# Nanobody variants against demethylrebeccamycin-D-glucose O-methyltransferase

Target sequence: MSEGPYVHGYSPRESERLHDQADTLAELLHCDTRYDPGERVLEAGCGVGAQTIHLAANSPTARFTCIDINPLSLEQARRLAESRQLTNVQFRQASLFELPFDDASFDHVFVCFVLEHLADPLGALAELRRVLKPGGTLTVIEGDHGSAYFHPDSPHARAAIQTLIDLQATAGGDSLIGRRLYPLLRAAGFEQVHVRPREVYADASRPAWVEGFTRNTFTAMVAGVREAAIDAALLPAERFDQGLADLERTAGNNGTFCYTFFKAVAVR

Starting nanobody binder: QLQLVESGGGLVQAGGSLRLSCTASGSTINMGWFRQGPGKEREFVAYIDGGEGSTYYADSVKGRFTISRDNAKNTLYLQMNSLKSEDTAVYYCAATGILRSLESVWGKGTRVTVSS

Backbone model:
Amino acid sequence: MSEGPYVHGYSPRESERLHDQADTLAELLHCDTRYDPGERVLEAGCGVGAQTIHLAANSPTARFTCIDINPLSLEQARRLAESRQLTNVQFRQASLFELPFDDASFDHVFVCFVLEHLADPLGALAELRRVLKPGGTLTVIEGDHGSAYFHPDSPHARAAIQTLIDLQATAGGDSLIGRRLYPLLRAAGFEQVHVRPREVYADASRPAWVEGFTRNTFTAMVAGVREAAIDAALLPAERFDQGLADLERTAGNNGTFCYTFFKAVAVR
Amino acid sequence: QLQLVESGGGLVQAGGSLRLSCTASGSTINMGWFRQGPGKEREFVAYIDGGEGSTYYADSVKGRFTISRDNAKNTLYLQMNSLKSEDTAVYYCAATGILRSLESVWGKGTRVTVSS
């Protein structure tokens, strides 16, 4: 989630609805991520702080150092943490490829939605392993855009999703990286690698998931690459737009949508 | 590939005004201004997000500076009023690209000098 959730609309009801949607995904991904009192945790690639606020609230006596290379994102993350009155987080600009920390400085490292963007995820993991204490844990969460299943099925929707996958690959990333976290972490030298899927399933009986994930997360993400996909001649505009319309039908009363995140925990 | 070009810097008397511009070579998500004064570290000035266009300002410039953008021209603006000698700095435009949200792109900067 490179941009973090859209946080606008200041009516009490609009703010409450957006909060409820974000809490659903946070529960799926972060409910079992907790750290002991006094432990030092590095959040690598914190972005706008969308995950930070949940990690810090779940472990209020742990100390979080949150880094990102993007200083615009860090300012947004600082504001978000302040608005949630979090006192156990610090933000710092840093590169994953040259961490400004000594060897074995952290009890734990947390990485969410970062490796998918990197041309050299192994290089980043090597630096993260260096700053993690022996016996310390790494947690990694990544999605897999090729894991989307939905009804009504649509070759147009699948083609639109494929343009997102292709554009991220051309930019040097891998939006399918979640499916390969196990071998990736082993290649990076981590031990006791444990990976489990975290399944999103949405239908009309779960309106928070339909609105918060199917519409506002996944379909919005595909829509966000429309101009780039057309400019790169990956799909004609009308074909792309049919794909978006078909994704919207999966959010309807008779639609269903499924997506898989992968969560890995490993030891140095 | 994404490039940012700032303009509008110059010499101005304290209490005066300047308007900075930053033109992006392609589509951006979030944009903002940073500055670096003599012998100081780069510091945040203001940002505008790519969604509803929400703005945020550093406390030192709040009420005096206004950030805005023109998406049709891919141009970011910073209106600086009631300038103080402390505002003397090189001002940098920063932006996040659509597909590389983890990385920021920087302009080369434009110098603002506020004379007493």

All structures and outcomes here are computational predictions about the binding interface, not measurements.

## Mutant 1: E103Q

Problem: What is the verdict on swapping the binder's E103 for glutamine?

Solution: Predicted to be neutral. E103 only grazes target I69 and N70, and Q103 grazes N70 alone, so the charge seems to matter little. The pose shifts, bringing binder N30 against target L72 and letting the backbone of binder A95 hydrogen-bond to target N70. The starting design remains the parent, the best so far, on which swaps are made.

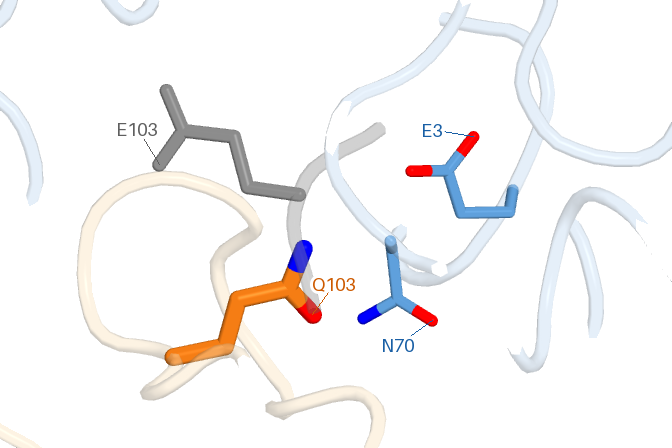
E103Q near target E3 and N70, with the old binder laid onto the new pose, the old side chain gray, the new one orange and target residues blue. These views use one predicted model apiece and draw its polar contacts as dashes; the discussion ignores those that don't recur across predictions.

## Mutant 2: E103Y

Problem: How does E103Y change affinity for the target?

Solution: It is predicted to lower it sharply. Glutamate brushes target I69 and N70, whereas the tyrosine mutant cannot be placed reliably. Since glutamine is tolerated, the bulky ring is a likelier cause than the lost charge. The parent stays.

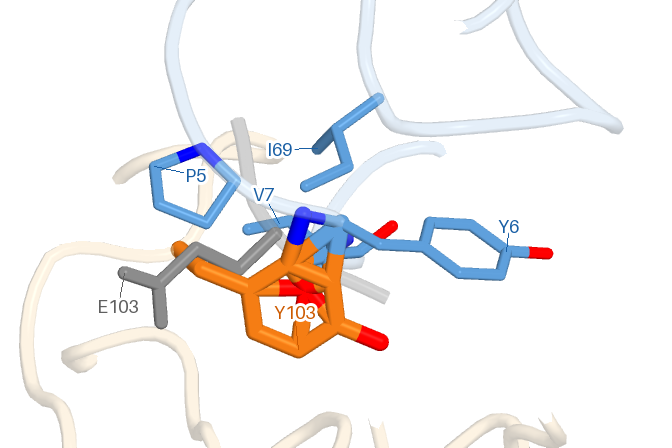
E103Y with target P5, Y6, V7 and I69.

## Mutant 3: D49H

Problem: After D49H, does the nanobody bind more or less avidly?

Solution: Far less avidly, the prediction suggests. Binder D49 has no steady partner on the target, so its contacts do not explain why histidine leaves the pose uncertain. The swap is dropped.

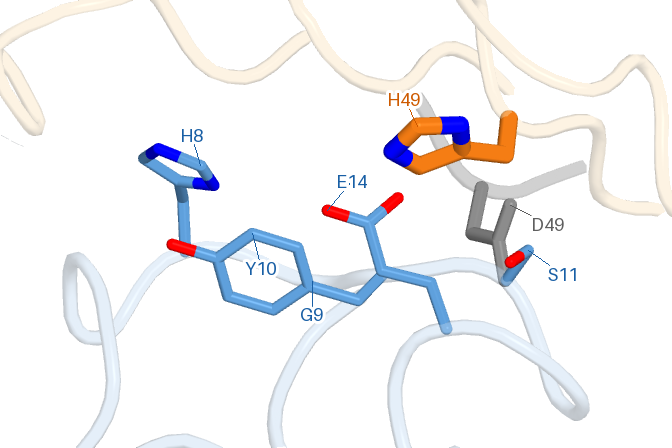
D49H with target H8, G9, Y10, S11 and E14.

## Mutant 4: G32L and A94V

Problem: Consider G32L with A94V. Does the pair raise, lower or preserve binding?

Solution: It greatly lowers predicted binding. In the parent, G32 skims target L72 and A94 rests against it, while the mutant has no dependable pose. These small residues may leave room for the target's leucine, though neither swap can be blamed alone. Both are discarded.

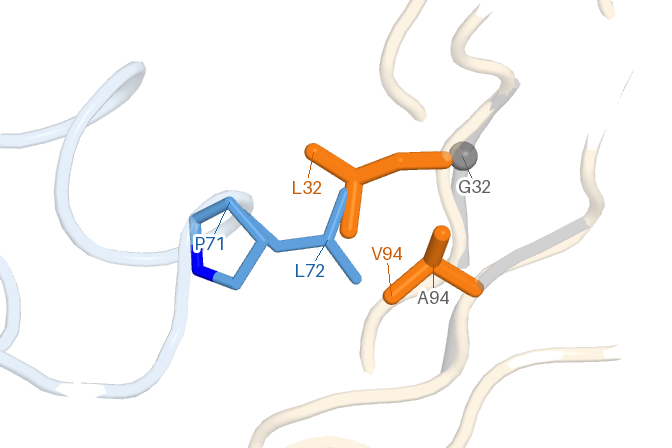
G32L and A94V laid onto the parent's pose, beside target P71 and L72.

## Mutant 5: G32V

Problem: How would you characterise the effect of G32V on binding?

Solution: Very unfavourable: modelled binding suffers badly. Glycine's light touch on target L72 gives way to an unresolved pose. A swap at binder position 32 is thus enough by itself, probably because a branched side chain crowds that leucine. G32 stays.

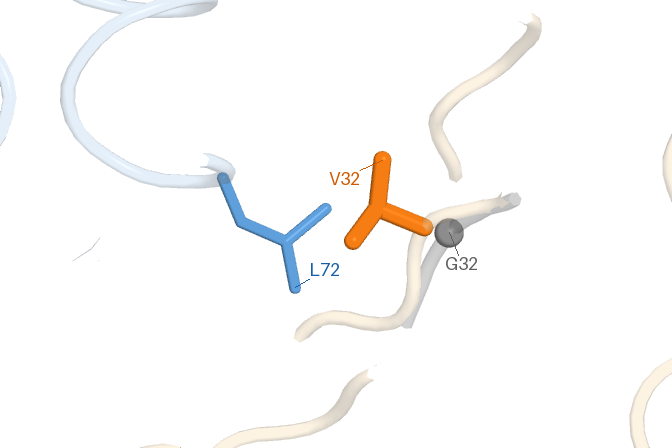
G32V laid onto the parent's pose, beside target L72.

## Mutant 6: D49G

Problem: Verdict on D49G?

Solution: Detrimental, as computed. The aspartate holds no consistent target contact, yet removing its side chain makes the pose unreliable. With histidine also losing, D49 may help shape its own loop, and it is retained.

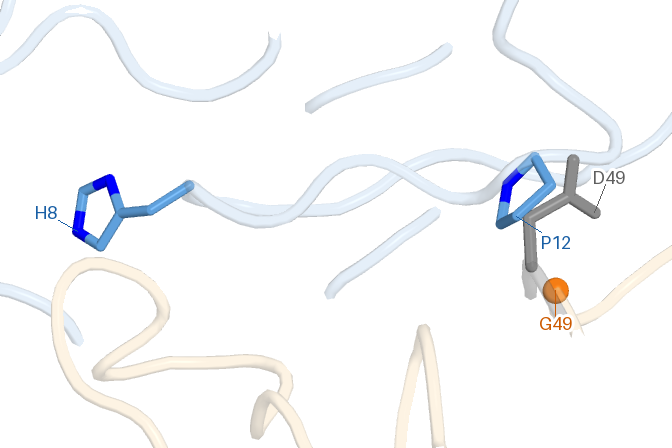
D49G with target H8 and P12.

## Mutant 7: A94R

Problem: How does A94R change affinity?

Solution: Expected affinity falls steeply. Alanine's methyl group sits against target L72, but with arginine no convincing pose emerges. A long, charged side chain probably fits poorly against this close hydrophobic partner. The parent is unchanged.

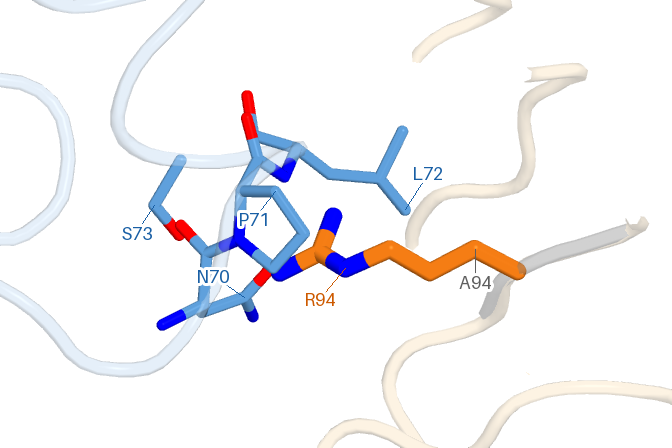
A94R laid onto the parent's pose, beside target N70, P71, L72 and S73.

## Mutant 8: Y47F

Problem: After Y47F, is the target bound more or less avidly?

Solution: Less avidly, by prediction. Binder Y47 lies against target E75 and Q76, and the F47 mutant has no trustworthy placement. Deleting the hydroxyl leaves a large, wholly nonpolar ring, which may suit these polar neighbours less well. The swap is set aside.

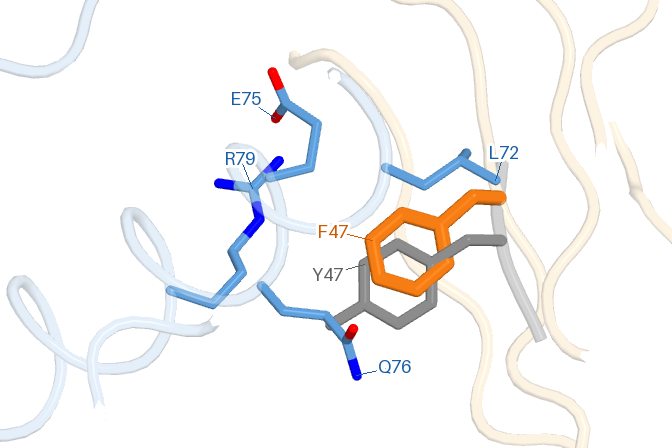
Y47F with target L72, E75, Q76 and R79.

## Mutant 9: Y56F

Problem: Consider Y56F. Does it raise, lower or preserve binding?

Solution: It lowers computed binding. Binder Y56 leans on target R79, while phenylalanine leaves the pose in doubt. Aromatic rings often pair with arginine, and tyrosine's hydroxyl may make it the better neighbour for that charge. Y56 stays.

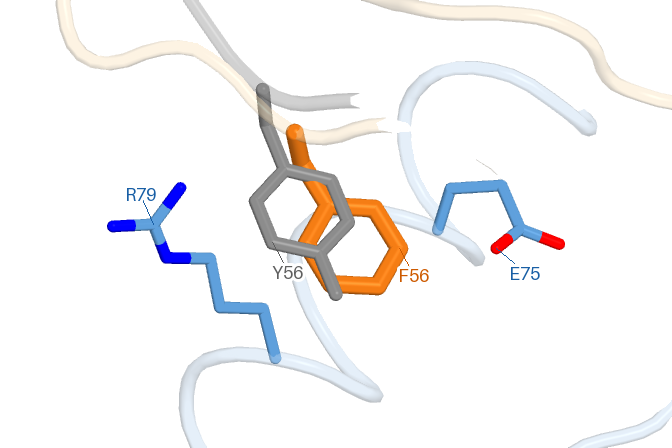
Y56F with target E75 and R79.

## Mutant 10: S101P

Problem: How would you characterise the effect of S101P?

Solution: Very favourable: predicted binding improves greatly. Proline keeps serine's backbone hydrogen bond to target N70 and adds packing against target H117. Its ring also restricts the backbone, which may hold the binder's loop in a suitable shape. This mutant becomes the parent.

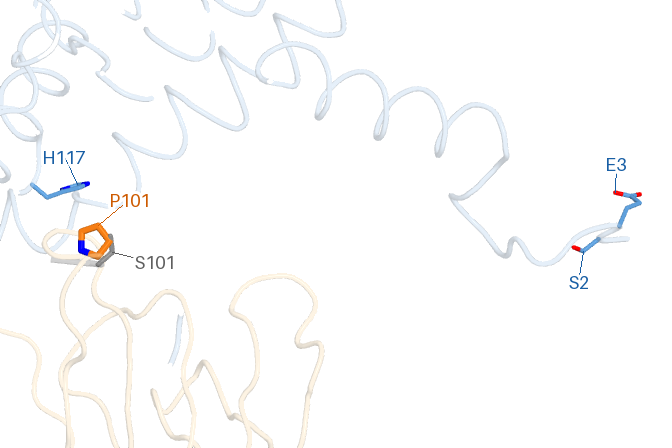
S101P with target S2, E3 and H117.

## Mutant 11: N30Y

Problem: Verdict on N30Y?

Solution: Predicted to be detrimental. Binder N30 both touches and hydrogen-bonds to target Q76. Tyrosine reaches target V48, L72 and Q76, but the bond disappears and the pose shifts. Broader packing apparently does not replace a well-placed polar group, so N30 stays.

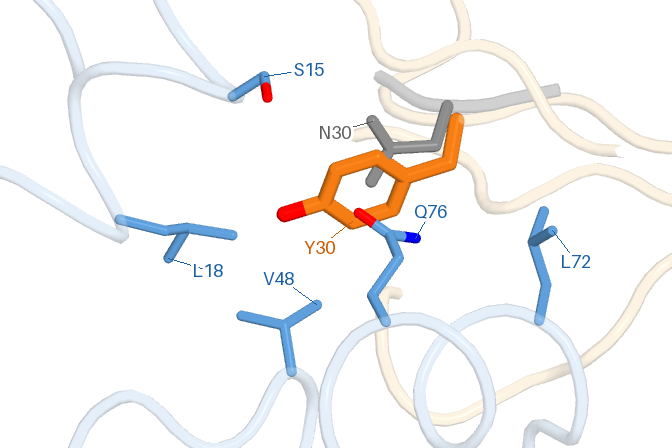
N30Y with target S15, L18, V48, L72 and Q76.

## Mutant 12: L99E and L102G

Problem: How do L99E and L102G together change affinity?

Solution: They lower modelled affinity severely. The parent sets L99 against target L167 and L102 against target H117, whereas the mutant finds no credible pose. A charge beside a hydrophobic partner, lost packing or a floppier loop could each contribute, and the pair cannot separate them. Neither swap is kept.

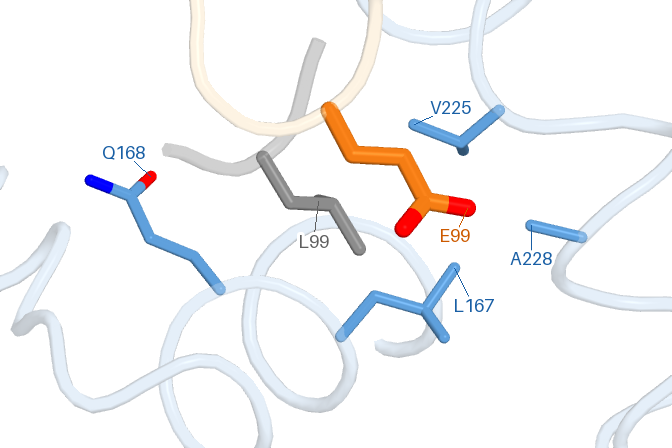
L99E with target L167, Q168, V225 and A228.

## Mutant 13: G50V

Problem: After G50V, does the nanobody bind more or less avidly?

Solution: More avidly, according to the prediction. Neither glycine nor valine here contacts the target consistently, but neighbouring binder D49 gains a hydrogen bond to target Q76. Valine may act indirectly, stiffening the loop and orienting the aspartate. G50V joins S101P in the parent.

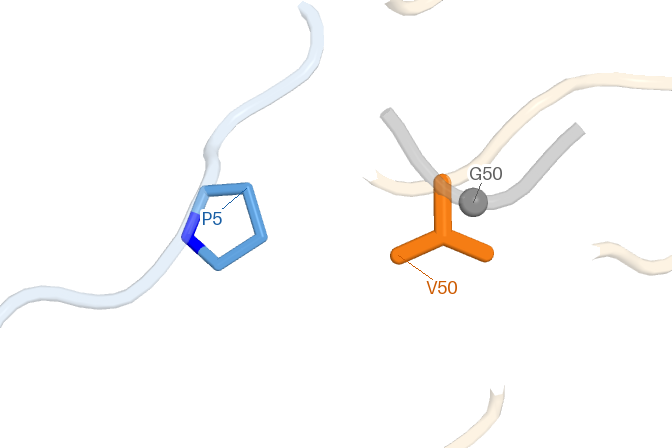
G50V with target P5.

## Mutant 14: N30L

Problem: Consider N30L. Does it raise, lower or preserve binding?

Solution: It lowers expected binding. Leucine lies against target L72 and Q76 but cannot make asparagine's hydrogen bond to the latter. Binder Y47 also loses its contact with target L72, and binder L99 with target V225. As leucine is close to asparagine in size, the missing amide is the likely cause. The parent stands.

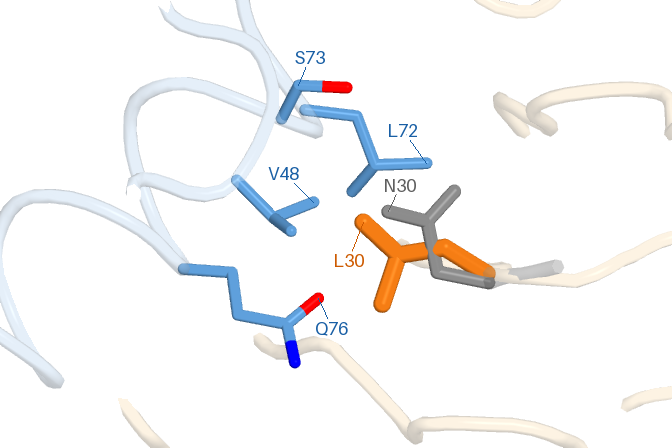
N30L with target V48, L72, S73 and Q76.

## Mutant 15: E52D and L102N

Problem: How would you characterise E52D combined with L102N?

Solution: Neutral: computed binding is about the same. Binder position 52 has no stable target contact with either acid. L102 nestles against target V114, H117 and L118, while N102 only brushes target D68, I69, N70, H117 and L118. That packing seems dispensable, unless E52D offsets its loss. Neither swap is carried forward.

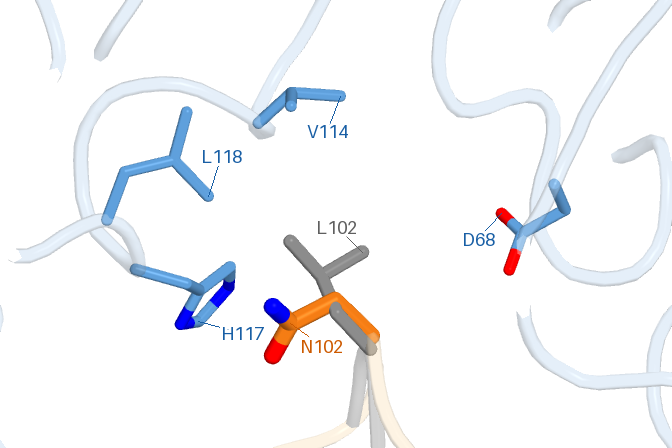
L102N with target D68, V114, H117 and L118.

## Mutant 16: Y47W

Problem: Verdict on Y47W?

Solution: Strongly detrimental, as modelled. Binder Y47 meets target L72, E75 and Q76, but the tryptophan mutant cannot be positioned with confidence. Its double ring is probably too large for the space beside this helix. The swap is rejected.

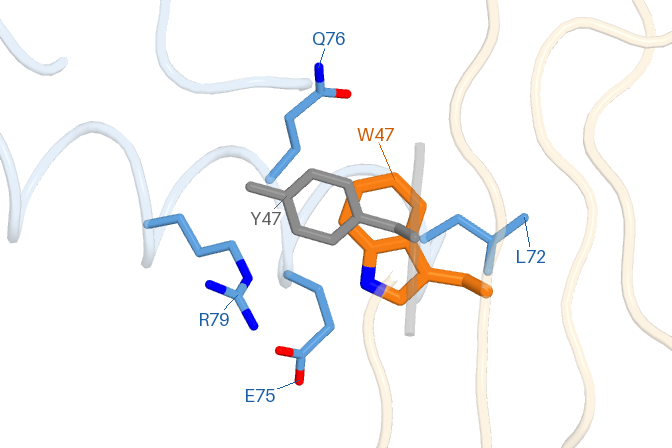
Y47W with target L72, E75, Q76 and R79.

## Mutant 17: S27G and Y47A

Problem: How do S27G and Y47A together change affinity?

Solution: They are predicted to raise it. Where binder S27 only grazes target G224, G27 forms a backbone-to-backbone hydrogen bond with it, perhaps through glycine's extra flexibility. A47 gives up tyrosine's packing against target L72, E75 and Q76, keeping only faint contact with L72 and Q76.

Meanwhile, binder N30 gains a hydrogen bond to target S73, and binder F34 and F44 gain contacts with target E75 and R79, respectively. Removing the ring may let the helix settle against these residues, but neither swap is tested alone. Both are kept.

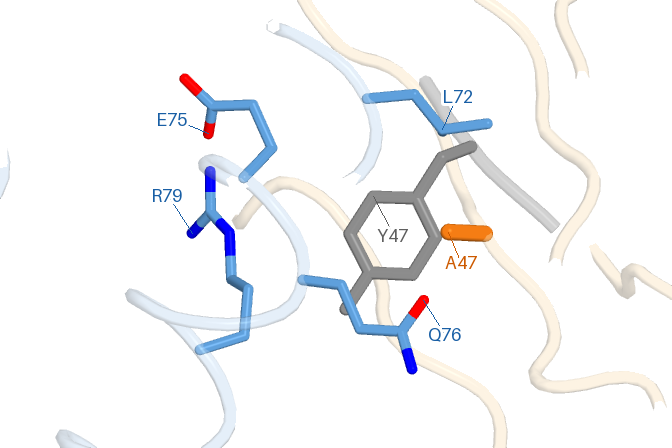
Y47A with target L72, E75, Q76 and R79.

## The best design and what the target wants

The best design carries S27G, Y47A, G50V and S101P. It ranks far above the start, and its interface is predicted with confidence.

Final sequence: QLQLVESGGGLVQAGGSLRLSCTASGGTINMGWFRQGPGKEREFVAAIDVGEGSTYYADSVKGRFTISRDNAKNTLYLQMNSLKSEDTAVYYCAATGILRPLESVWGKGTRVTVSS

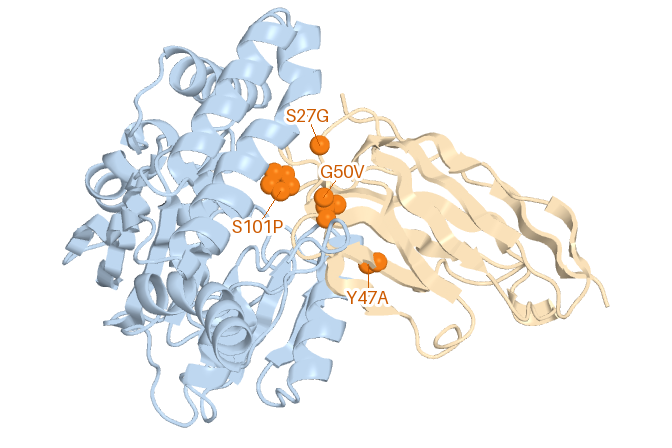
The whole final complex, with the target pale blue, the binder pale orange and side chains that differ from the start as orange spheres.

The predictions favour a binder that fits closely around the target's stretch from N70 to L80. Binder F34 and A94 meet target L72, W106 covers target P71, and F44 and Y56 share target R79. Small residues are preferred at binder positions 32 and 94, and tyrosine over phenylalanine at 56. At 47, phenylalanine and tryptophan fare poorly, while alanine does well when paired with G27, which bonds to target G224.

They also favour compact polar side chains along this stretch. Binder N30 hydrogen-bonds to target S73 and Q76, binder T96 to target N70 and S73, and binder D49 to target Q76, apparently helped by valine at 50.

In the binder's long loop, proline at 101 gives the largest predicted gain, engaging target N70 and H117. Binder L99 supplies a hydrophobic partner for target L167 and V225. Position 103 accepts glutamine, and 102 accepts asparagine, at least alongside E52D.

The predictions argue against crowding target L72, trading the binder's N30 amide for packing, replacing its D49, putting tyrosine at 103, or combining an acid at 99 with glycine at 102.